Target sequence, the YjcQ protein from Bacillales: MINEEIKKLSDILLQSLYDYHFANNGGSYTLPKAMVNADASSKHAIEYLIEQGYAIDSGQGSENLVLAITAQGMDYINNK

Starting nanobody (VHH) sequence: QVQLVESGGALVQPGGSLRLSCAASGFIKGFDIVSWYRQAPGKEREWVAAILEGPDFRSYEDSVKGRFTISRDDARNTVYLQMNSLKPEDTAVYYCARDVQNGNYSYYYWGQGTQVTVSS

The site combines a helical face of the target (L9 to A23), a strand (Y29 to P32) and a helix-and-loop stretch (A34 to S42). The nanobody meets it with all three CDR loops and part of its framework. Numbering is sequential along each chain and follows no antibody scheme. All structures are computer models, and the effects on binding are predicted from them rather than measured. Each step swaps binder residues in the running best, initially the starting design.

## Step 1: position 56

D to L at position 56, in CDR2, is strongly disfavored by the calculation. Binder D56 only grazes target I12, yet the variant cannot be placed reliably on the target. So slight a contact does not explain the result, and D56 stays.

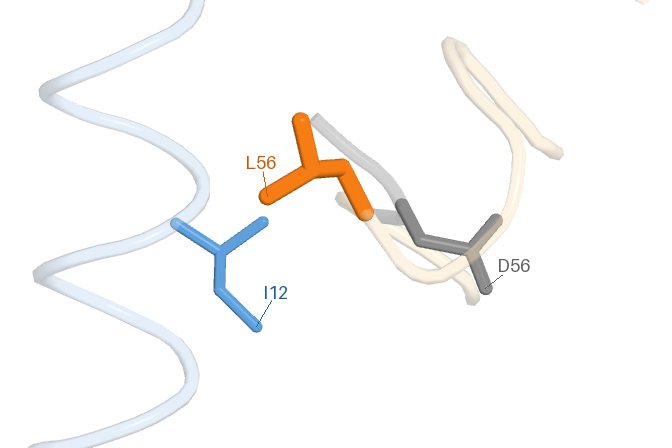
D to L at position 56 near target I12, with the variant laid onto the earlier pose, the old side chain gray, the new one orange and the target blue. These views use one predicted model apiece and draw its polar contacts as dashes; the text follows the consensus of the predictions, so the two can differ.

## Step 2: position 31

F to L at position 31, in CDR1, is predicted to diminish binding. The binder's ring rests against target D19, Y20, A23 and Y29, whereas leucine reaches only target S16 and Y29, and the pose shifts. The smaller side chain probably covers this patch less well, and F31 is retained.

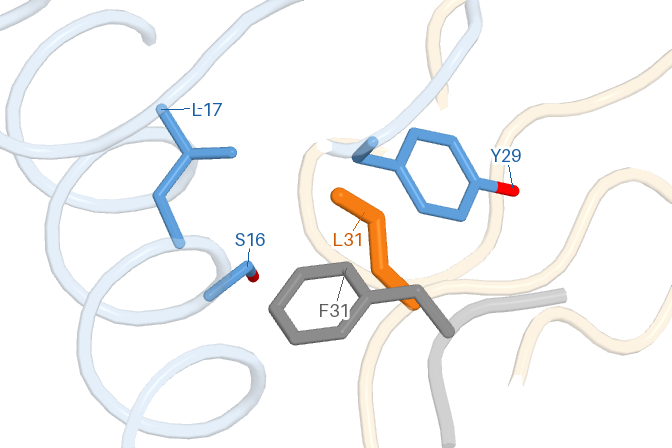
F to L at position 31, with the old binder laid onto the new pose beside target S16, L17 and Y29.

## Step 3: position 55

P to I at position 55, in CDR2, leaves predicted binding about the same. Both side chains lie against target I12, Q15 and S16, which suggests that the proline ring is not essential. The swap is not carried forward.

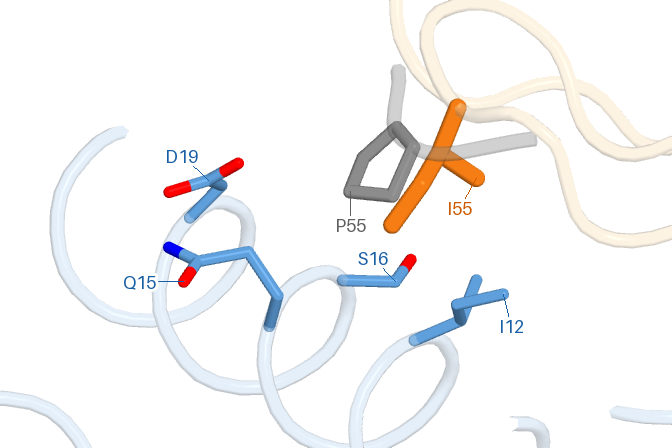
P to I at position 55, with target I12, Q15, S16 and D19.

## Step 4: positions 52 and 103

L to H at position 52 and G to R at position 103 are together predicted to diminish binding greatly. Binder L52 in CDR2 contacts target Y29 and L31, and the backbone of binder G103 in CDR3 hydrogen-bonds to target N24. The variant has no dependable pose and is dropped. Either added polarity at a hydrophobic contact or added bulk in the loop could be responsible.

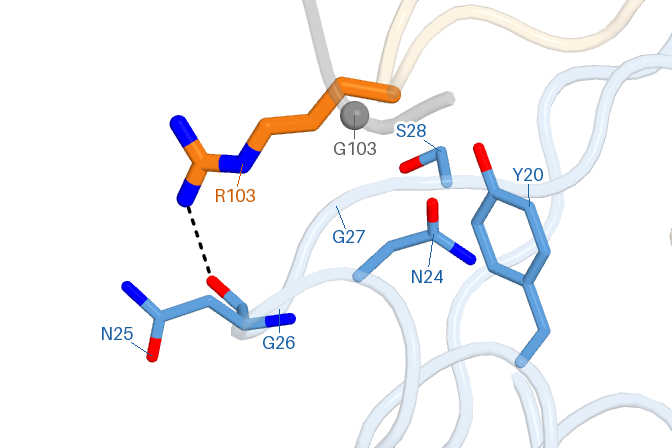
G to R at position 103, with target Y20 and N24 through S28.

## Step 5: positions 55 and 57

P to I at position 55 with F to L at position 57 is disfavored by the calculation. Binder F57, in CDR2, sits against the hydrophobic target residues L9, I12, L13 and M35, and leucine trades these for target S42. Because the swap at 55 is neutral alone, the lost ring is the likelier cause. Neither swap is kept.

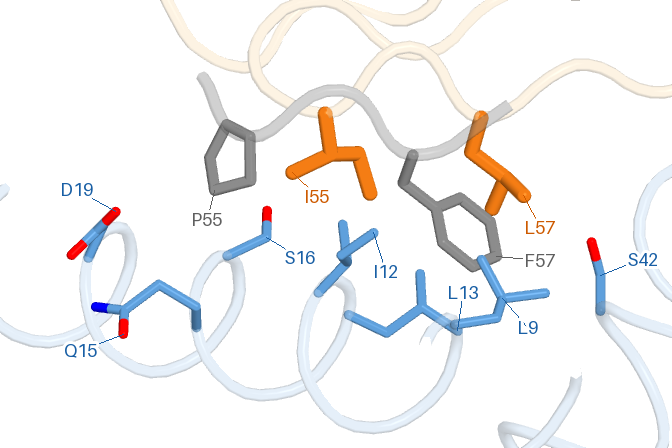
P to I at position 55 and F to L at position 57, with target L9, I12, L13, S16 and S42.

## Step 6: positions 53 and 55

E to L at position 53 and P to V at position 55, both in CDR2, are predicted to boost binding. Valine keeps proline's contacts with target I12, Q15 and S16, while binder residue 53 only skims the target before and after. A backbone hydrogen bond to target Y29 passes from binder D32 to F31. These small changes neither explain the gain nor assign it to one swap. Both enter the running best.

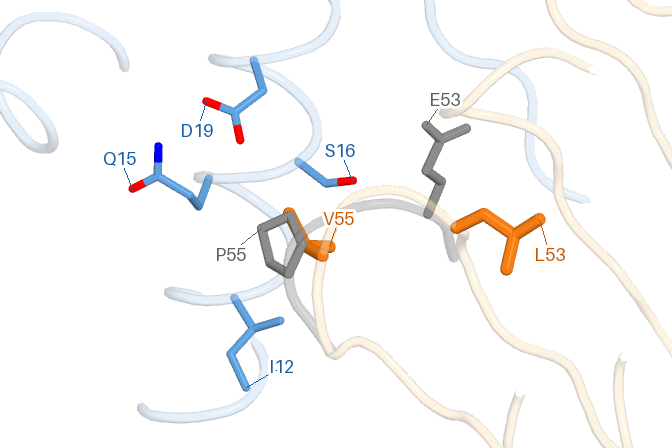
E to L at position 53 and P to V at position 55, with target I12, Q15, S16 and D19.

## Step 7: position 101

For Q to R at position 101, in CDR3, the prediction is sharply diminished binding. Binder Q101 lies against target Y20, Y29 and T30 and hydrogen-bonds to the T30 backbone. Arginine yields no reliable pose, perhaps because its length and charge fit that arrangement poorly, so Q101 stays.

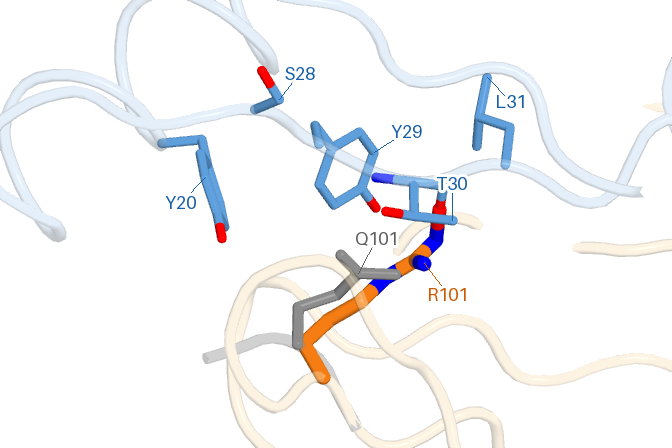
Q to R at position 101, with target Y20, Y29 and T30.

## Step 8: positions 57 and 59

F to L at position 57 with S to I at position 59 is predicted to diminish binding. Binder L57 keeps target L9 and L13 but loses I12 and M35. At 59, also in CDR2, isoleucine touches target M35 and D39 but cannot make serine's hydrogen bonds to target D39 and S42. Both losses may contribute, and the pair is set aside.

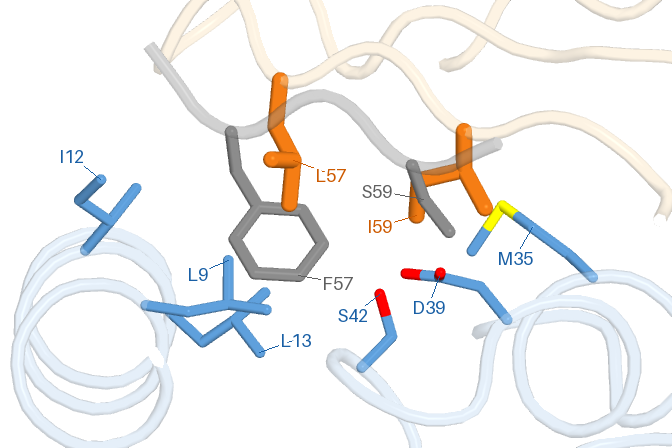
F to L at position 57 and S to I at position 59, with target L9, I12, L13, M35, D39 and S42.

## Step 9: positions 101 and 104

Q to E at position 101 and N to T at position 104 are strongly disfavored by the calculation. The original CDR3 side chains hydrogen-bond to the target backbone at T30 and S28, respectively. Charged glutamate cannot donate such a bond, although its effect is not separated from threonine's. The variant's placement is uncertain, and the running best stands.

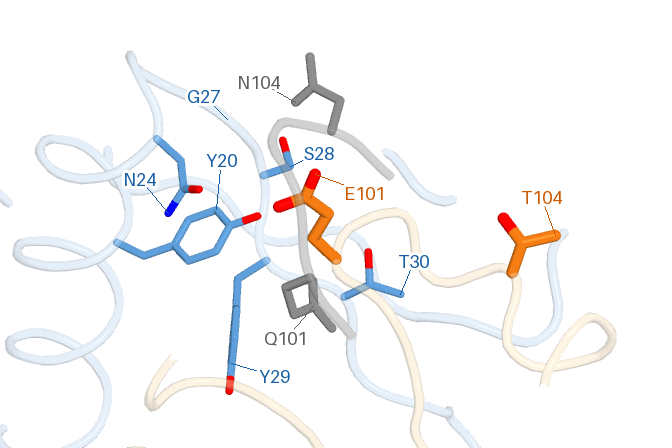
Q to E at position 101 and N to T at position 104, with target Y20, S28, Y29 and T30.

## Step 10: position 102

N to L at position 102, in CDR3, makes little difference to predicted binding and is not adopted. A backbone hydrogen bond to target Y20 gives way to glancing contact with target Y20 and N24, so that bond appears dispensable.

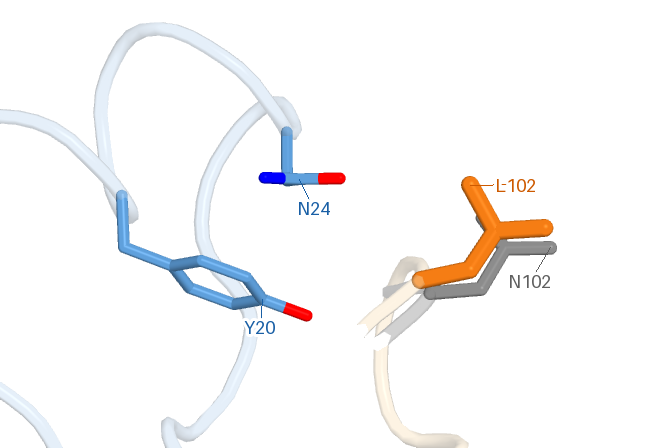
N to L at position 102, with target Y20 and N24.

## Step 11: position 59

S to V at position 59 is predicted to diminish binding greatly. Valine contacts target M35 and D39, but the hydroxyl's bonds to target D39 and S42 disappear, as does the backbone bond from binder Y60 to target D39. A nonpolar group probably suits this carboxylate poorly, though it is unclear why the isoleucine variant in step 8 suffers less. S59 stays.

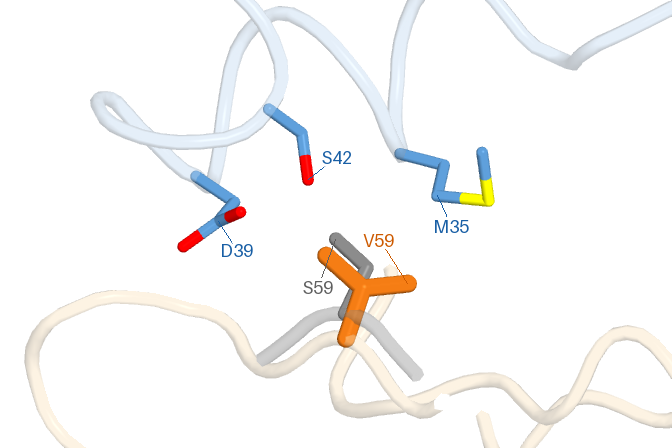
S to V at position 59, with target M35, D39 and S42.

## Step 12: positions 52 and 108

With L to I at position 52 and Y to L at position 108, predicted binding is essentially unchanged. Binder I52 keeps target Y29 but loses target L31, and CDR3 residue 108 gives up faint contacts with target P32 and N64. These losses seem tolerable, but neither swap is carried forward.

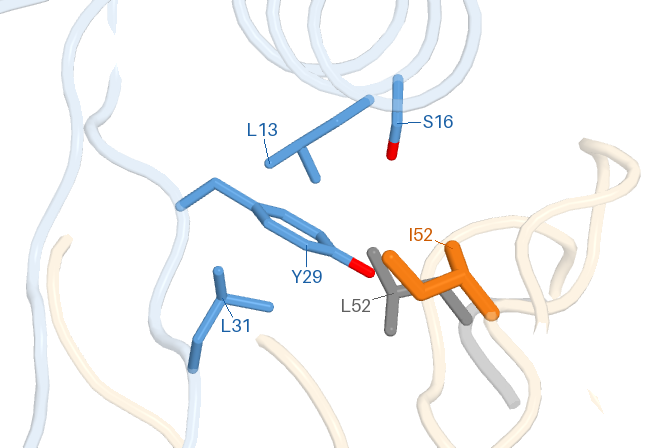
L to I at position 52, with target L13, S16, Y29 and L31.

## Step 13: position 57

F to L at position 57, now alone, is disfavored by the calculation. Leucine merely brushes the target L9, L13 and M35 patch that the ring covers, and binder S59 loses its bond to target D39. As in steps 5 and 8, leucine appears too small for this surface, and the swap is dropped.

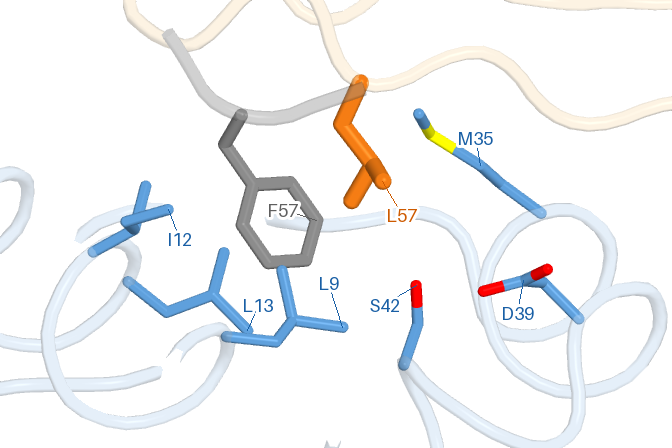
F to L at position 57, with target L9, I12, L13, M35, D39 and S42.

## Step 14: positions 31 and 101

F to N at position 31 with Q to W at position 101 is predicted to diminish binding sharply. Binder N31 retains only target Y20, while W101 rests on target Y29 and T30 without the bond to the T30 backbone. Lost coverage and lost hydrogen bonding may both matter, and neither swap is kept.

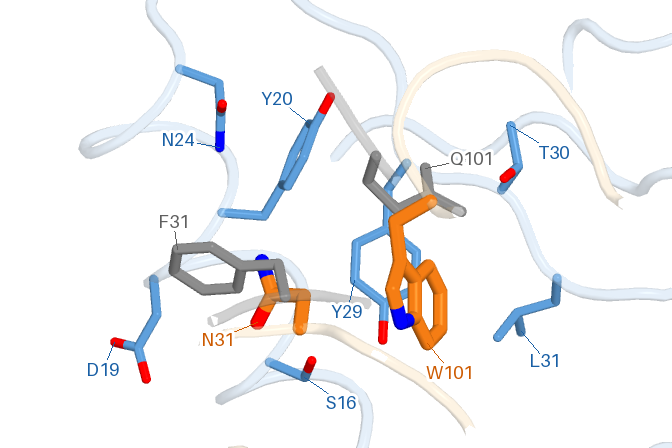
F to N at position 31 and Q to W at position 101, with target D19, Y20, Y29 and T30.

## Step 15: positions 31 and 52

F to M at position 31 and L to M at position 52 are strongly disfavored by the calculation. Binder M31 gains target S16 but leaves D19 and A23, and binder M52 adds target M35. Nearby, binder F57 loses target I12, and binder S59 its bond to target D39. The flexible methionines may unsettle their neighbors, and the running best is unchanged.

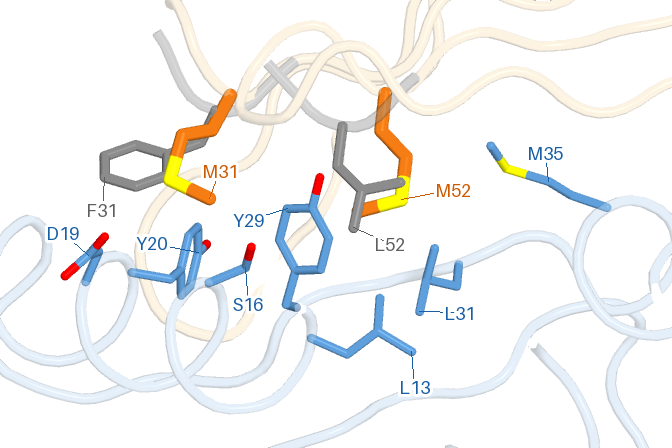
F to M at position 31 and L to M at position 52, with target S16, Y20, Y29, L31 and M35.

## Step 16: position 99

D to L at position 99, in CDR3, is predicted to boost binding. Aspartate hardly reaches target T30, whereas leucine settles against it, and binder I33 gains target P32. Nonpolar contact along the strand apparently outweighs the loss of backbone bonds to target Y29 and D39 and of binder F57's contact with target M35. L99 joins the running best.

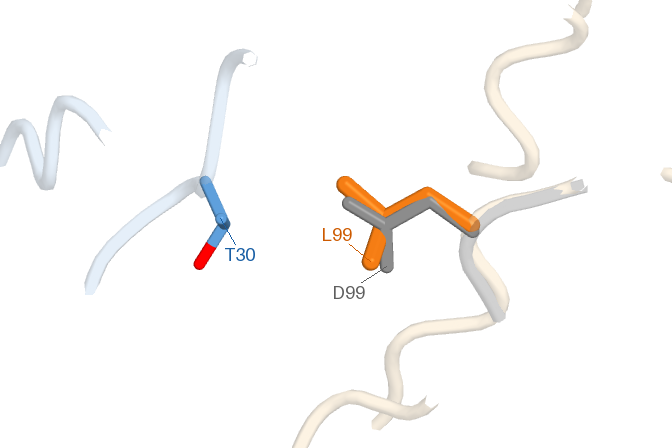
D to L at position 99, with target T30.

## Step 17: position 35

S to F at position 35, in CDR1, is disfavored by the calculation. Serine lightly touches target P32, but phenylalanine finds no stable target contact, and binder I33 loses P32 too. The ring may crowd adjacent binder residues, and S35 is retained.

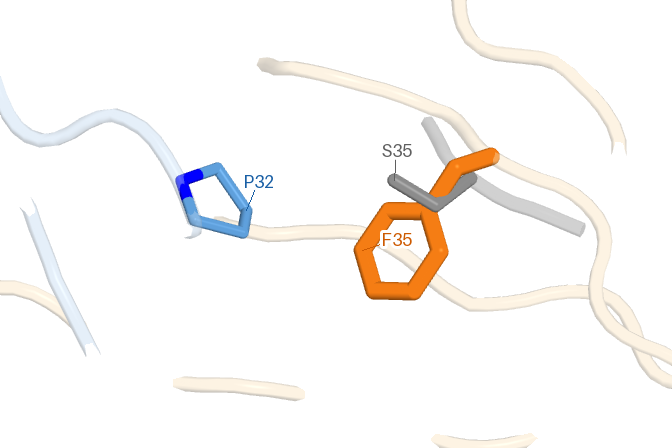
S to F at position 35, with target P32.

## Step 18: positions 57 and 102

F to Y at position 57 with N to R at position 102 is favored by the calculation. Tyrosine preserves the ring's contacts with target L9, I12 and L13 and adds a hydrogen bond to target S42. Binder R102 keeps the backbone bond to target Y20, and binder L99 extends to target L31 and P32. The new hydroxyl is a plausible contributor, but neither swap is tested alone. Both are kept.

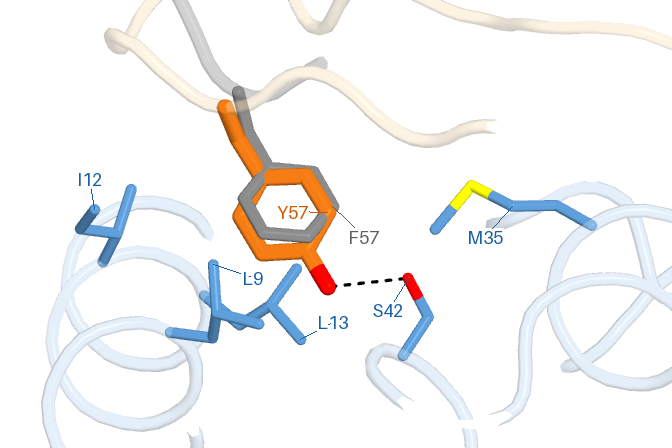
F to Y at position 57, with target L9, I12, L13, M35 and S42.

## The best design and what the predictions favor

The best design carries L53, V55, Y57, L99 and R102, and is predicted to bind far better than the start.

Its sequence: QVQLVESGGALVQPGGSLRLSCAASGFIKGFDIVSWYRQAPGKEREWVAAILLGVDYRSYEDSVKGRFTISRDDARNTVYLQMNSLKPEDTAVYYCARLVQRGNYSYYYWGQGTQVTVSS

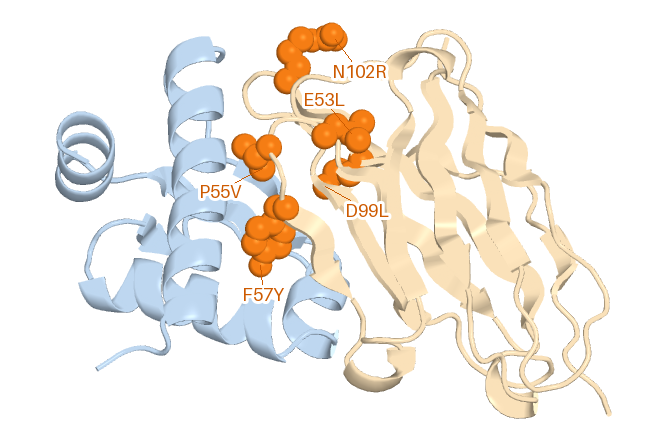
The whole final complex, with the target pale blue, the binder pale orange and side chains that differ from the start as orange spheres.

Against the target's helical face, the predictions favor aromatic rings at binder positions 31 and 57, with a compact nonpolar residue at 55. Along the target strand they favor aliphatic side chains, L or I at 52 and L at 99. Binder I33 and framework residues W47, D62 and K65 also support the modelled interface, the last through a salt bridge with target D39, but none is varied.

The favored polar contacts come from binder S59, bonding to target D39 and S42, and binder Q101, bonding to the target T30 backbone. Position 102 is more permissive. The predictions argue against giving up either ring, making 59 nonpolar, replacing Q101, or placing leucine at 56 or phenylalanine at 35.